# Side-chain edits to a minibinder against a Bordetella STAS domain protein

The target was a predicted NTP binding protein from Bordetella, containing a STAS domain: MVRFHTLRLDGELNIYRAQDTRQQLLRTVAGLASQPEPQALDIDLSGVSEIDTSGVQLLLATMRYAQSQGMDTRLVRHSVAVVEAMTLLGLDGYLSNTPQGKAAVQTQAPRPSADF

The starting design was a 93-residue minibinder: MSKEEIKEEIFDLIDELAKKYGLEIKKSEYSIKDLAELGNKLSEEDILKLAEKYKKYIEKYLEEILEDIEDGQYPPNYAIDVYLERKRKAKKQ

The site was mostly helical. Binder helices 3 and 5 lay against target T53 and the leucines L88, L89 and L91, while helix 4 crossed target Q57, L60 and A61. The target also presented basic R22 and R64 and acidic E50, D52 and E84.

All structures and effects on binding were computed, not measured, and reflect how a model judged the interface. Each trial edited the incumbent, the best design so far.

## 1. I58E+E59S

Binder I58 packed against target Q57 and L91, and E59 also touched L91. Predicted affinity fell sharply, and the pair was discarded. The binder could not be placed reliably, so new contacts were unknown; a charge beside a leucine was plausibly costly.

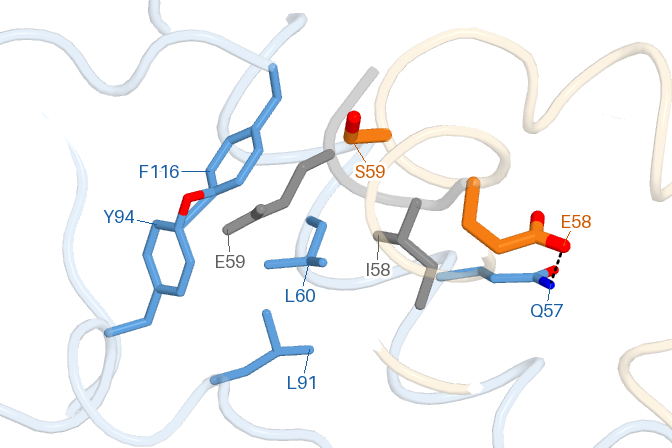
I58E+E59S near target Q57, L60 and L91, with old side chains gray, new ones orange and target residues blue. Dashes in these pictures mark polar contacts in a single prediction; a bond that most other predictions lack is treated as absent in the text.

## 2. L66R+K91R

Binder L66 touched target A61 and made a backbone hydrogen bond to R22, while K91 formed a salt bridge with target E84. The variant ranked about the same and was not kept. In a shifted pose, R66 only grazed target S68, and R91 retained the bridge while reaching target V80. Gains and losses elsewhere may have cancelled.

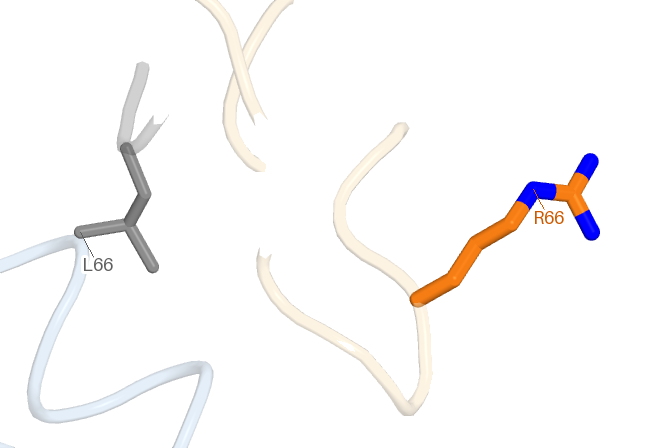
L66R, with the old binder laid onto the new pose and no target residue near enough to draw.

## 3. A51Q+R88K

Binder A51 rested on target L89, and R88 on target E50. The model judged the variant less likely to bind, so the incumbent stayed. Q51 spread across target L88, L89 and G90, whereas K88 scarcely reached target E84. Either a polar group among leucines or the lost E50 contact could have been responsible.

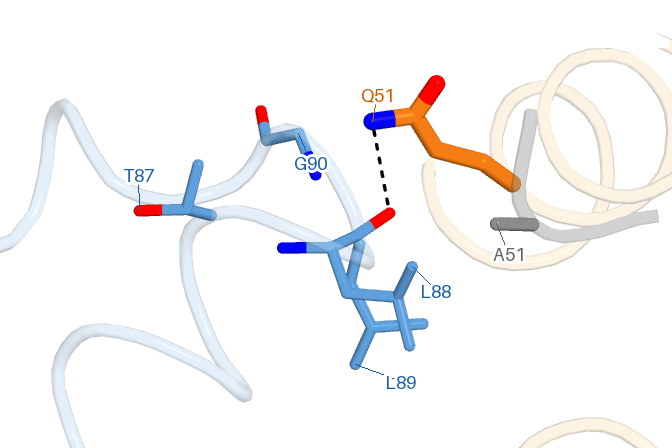
A51Q beside target T87, L88, L89 and G90.

## 4. I58Y+E63D

Binder I58 contacted target Q57 and L91; E63 packed and paired with target R64. The design ranked worse and was dropped. D63 preserved the salt bridge, but neither Y58 nor binder E59 touched target L91, suggesting that the ring fitted poorly there.

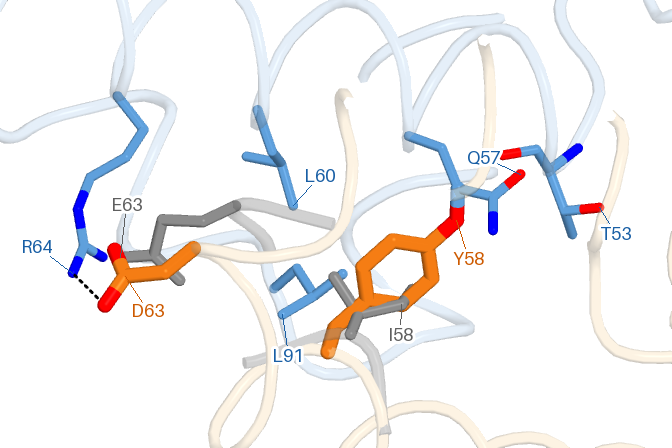
I58Y+E63D with target Q57, L60, R64 and L91.

## 5. I47V+E63D

Binder I47 lay on target L88, and E63 bridged to target R64. Predicted affinity rose, making this the incumbent. Both shorter side chains kept their partners, and the contacts did not explain the gain. The result did point to I58Y as the likelier liability in trial 4.

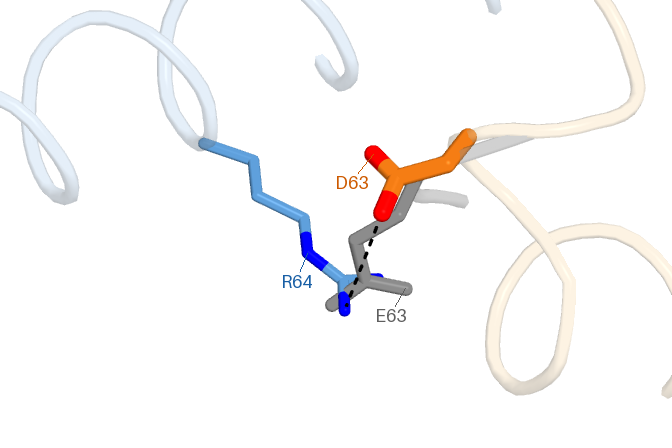
E63D opposite target R64.

## 6. A51V+I80W

Binder A51 and I80 both touched target L89, with I80 also meeting T53. The pair ranked far worse and was rejected. V51 held its contact, but W80 retained only target T53, and binder Y83 left target L88. Added bulk may have disrupted packing over the leucines.

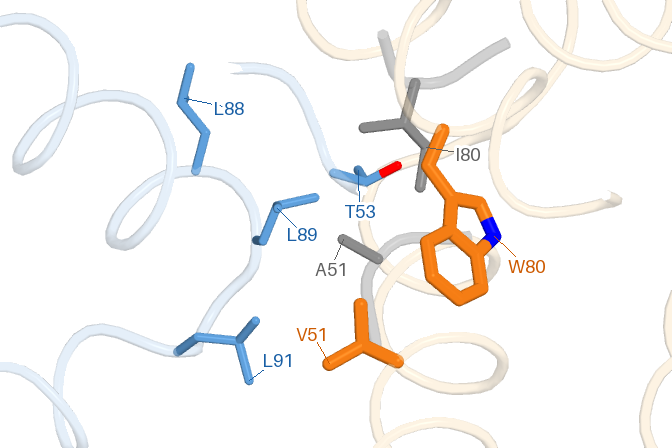
A51V+I80W near target T53, L88, L89 and L91.

## 7. A51R+E70V

Binder A51 sat against target L89, and loop residue E70 paired with target R22. These edits were predicted to diminish binding greatly and were not retained. R51 hydrogen-bonded to the backbone of target T87 and L88, while V70 touched target Q19 and R22 without a salt bridge. That loss may have mattered, although every enlargement of A51 had now accompanied a decline.

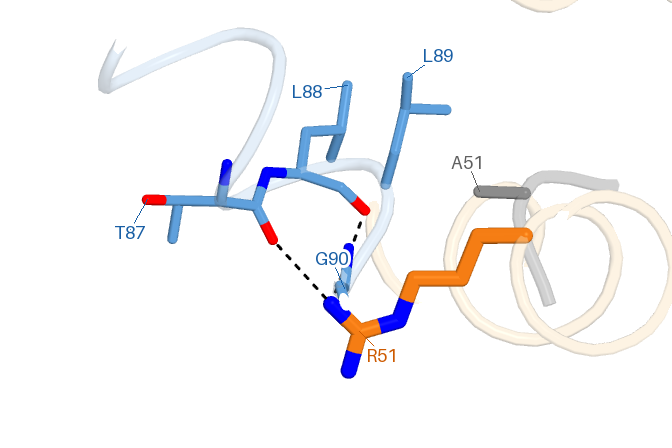
A51R beside target T87, L88, L89 and G90.

## 8. L62A+L84F

Binder L62 spanned target L60, A61 and R64; L84 covered target A85 and L88. Predicted affinity fell, leaving the incumbent in place. F84 kept both partners, but A62 reached only target R64, and binder D63 lost its salt bridge. Reduced packing by helix 4 seemed the likelier cause.

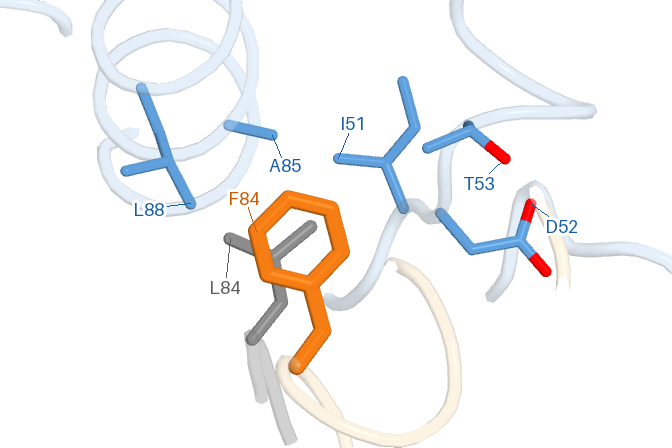
L84F near target T53, A85 and L88.

## 9. Q73P+K91R

Binder Q73, in a loop, had no consistent target contact, and K91 paired with target E84. By the model, the variant was more likely to bind, and it became the incumbent. P73 remained off the interface, while R91 kept the bridge and added target V80. Proline may have stiffened the loop, but neither edit was tested alone.

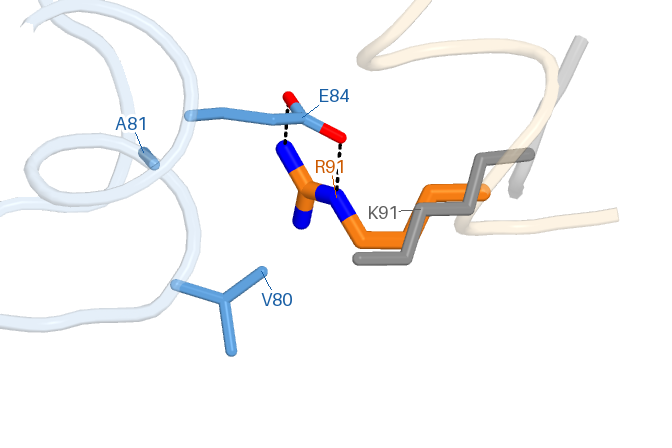
K91R with target V80, A81 and E84.

## 10. L62D+L84K

Binder L62 lay across target L60, A61 and R64, and L84 across target A85 and L88. The design ranked worse and was set aside. D62 made only marginal contact, and neighbouring D63 lost its bridge. K84 kept its packing and hydrogen-bonded to the backbone of target I51, so suspicion again fell on the removal of L62.

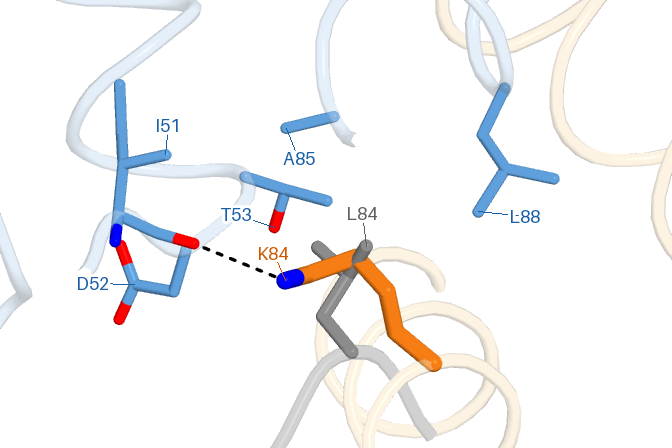
L84K near target I51, A85 and L88.

## 11. D63Q+K87N

Binder D63 formed a salt bridge with target R64, and K87 leaned on target E84. The pair was predicted to diminish binding and was discarded. Q63 had no lasting contact, and N87 only brushed target E84, consistent with a need for complementary charge at one or both positions.

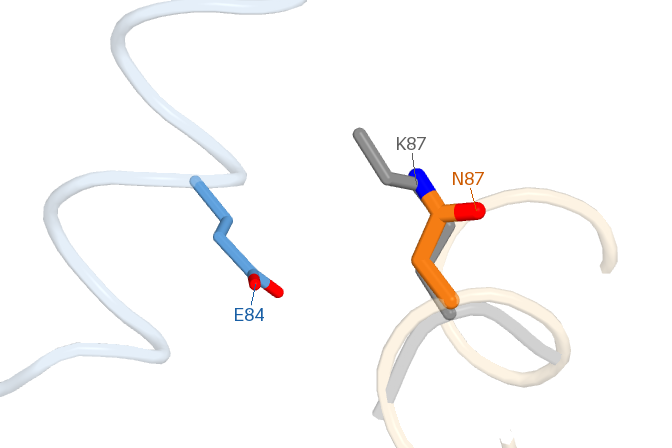
K87N opposite target E84.

## 12. E85T+R88N

Binder E85 sat near the like charge of target E50, with which binder R88 formed a salt bridge. Predicted affinity fell, and the incumbent stood. T85 was disengaged, and N88 skimmed target S49 and E50. Losing the bridge probably outweighed any relief from repulsion.

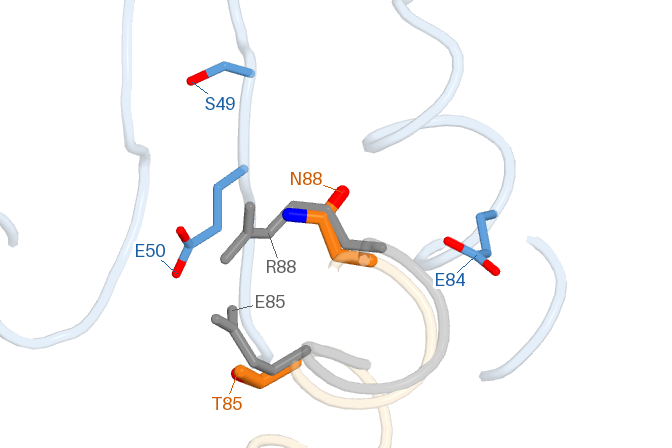
E85T+R88N with target S49, E50 and E84.

## 13. N77A+L84I

Binder N77 hydrogen-bonded to target T53, and L84 touched target A85 and L88. Predicted affinity was essentially unchanged, and neither edit was kept. A77 met target T53 without the bond, and I84 retained only target L88. New packing between binder I80 and target L89 may have compensated.

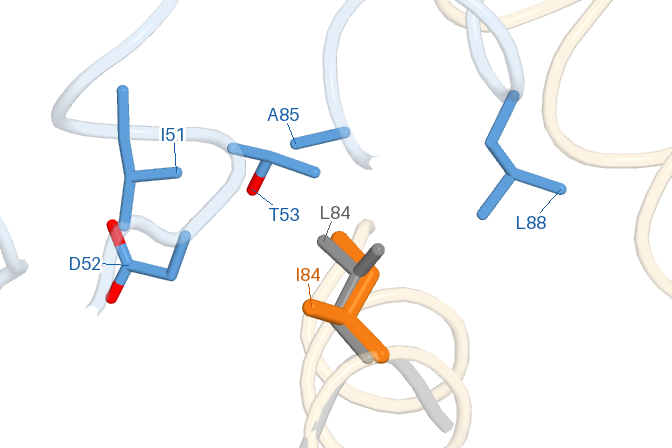
L84I near target T53, A85 and L88.

## 14. I65V+D81R

Binder I65 contacted target Q57 and A61; D81 hydrogen-bonded to target T53 but lay near acidic D52. The pair was predicted to boost binding and was carried forward. V65 packed against target Q57 and L58, and R81 bridged to target E50. Exchanging repulsion for attraction plausibly outweighed the hydrogen bonds lost by binder positions 81 and 54, though repacking may also have helped.

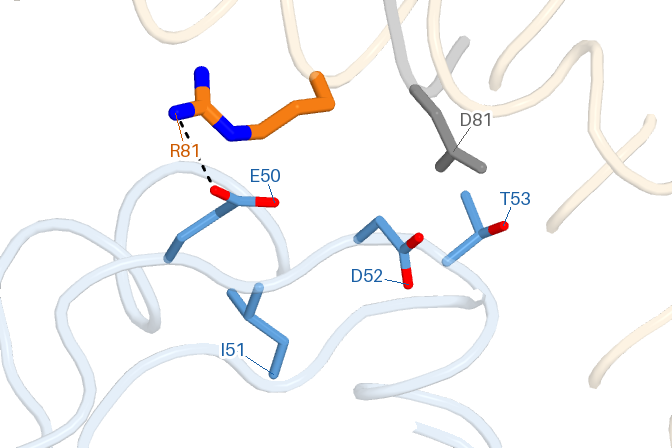
D81R beside target E50, I51, D52 and T53.

## 15. D68E+N77S

Binder D68 had no regular target partner, while N77 hydrogen-bonded to target D52 and T53. The variant ranked better and replaced the incumbent. E68 grazed target R22, and S77 kept the T53 bond. The benefit may have been indirect: binder Y74 gained packing against target T53 and Q57, and binder E67 a backbone hydrogen bond to target R22.

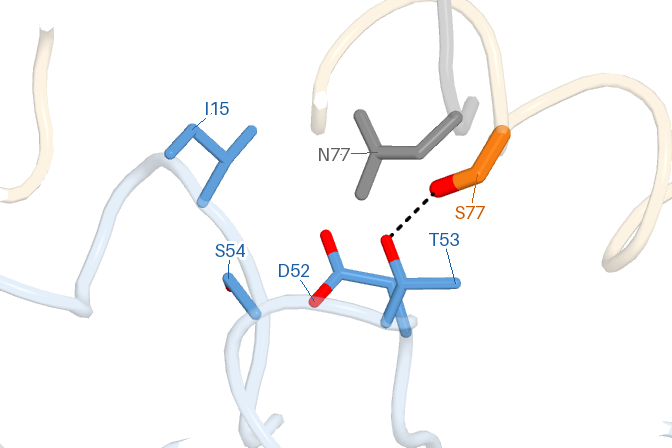
N77S near target I15, D52, T53 and S54.

## 16. K55G+L62A

Binder K55 touched target G90 and L91 and hydrogen-bonded to the G90 backbone; L62 contacted target Q57, L60, A61 and R64. The model found the variant far less likely to bind, and it was rejected. G55 hardly reached the target, A62 kept only target L60 and A61, and binder D63 again lost its bridge. Both truncations removed packing, and glycine may also have destabilised helix 3.

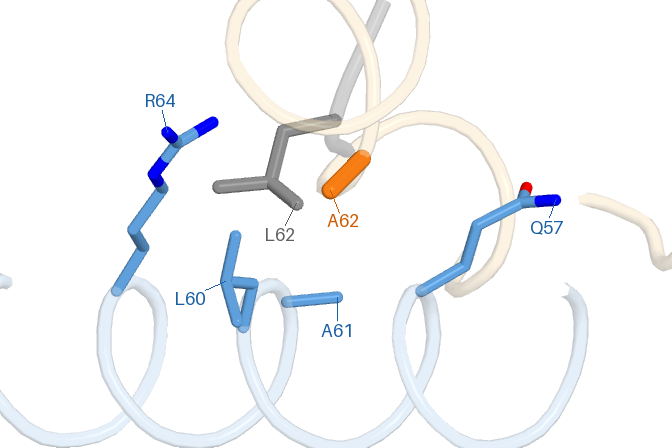
L62A with target Q57, L60, A61 and R64.

## The final design and the target's preferences

The best design emerged from trial 15 and ranked far better than the start, with a confidently predicted interface. It carried I47V+E63D+I65V+D68E+Q73P+N77S+D81R+K91R: MSKEEIKEEIFDLIDELAKKYGLEIKKSEYSIKDLAELGNKLSEEDVLKLAEKYKKYIEKYLDEVLEEIEDGPYPPSYAIRVYLERKRKARKQ

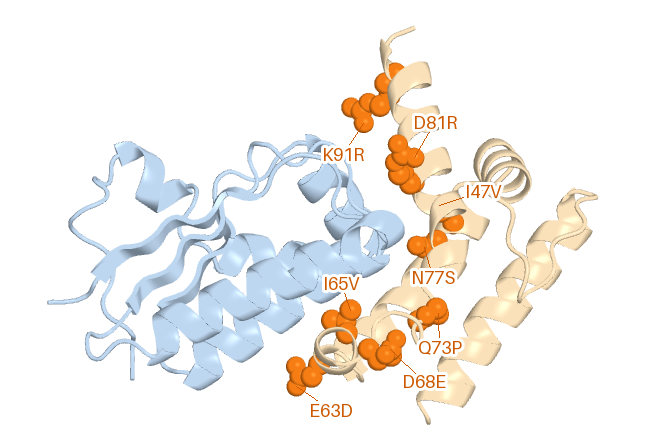
The final complex, with the target pale blue, the binder pale orange and side chains that differ from the start as orange spheres.

Because edits came in pairs, preferences at single positions remained inferences. The predictions favored compact nonpolar side chains at binder positions 47, 51 and 58 over target L88, L89 and L91, with binder K55 reaching target G90. Binder L62 and V65 covered the target helix around Q57, binder L84 met target A85 and L88, and aromatic Y74 and small, polar S77 on the binder engaged target T53.

Around this core, the predictions favored complementary charges: an acid at binder position 63 for target R64, and arginines at 81 and 88, which finally paired with target E50 and E84, respectively. They disfavored designs that enlarged binder A51, put a charge or ring at 58, shortened L62, or neutralised the charges at 63 or 88.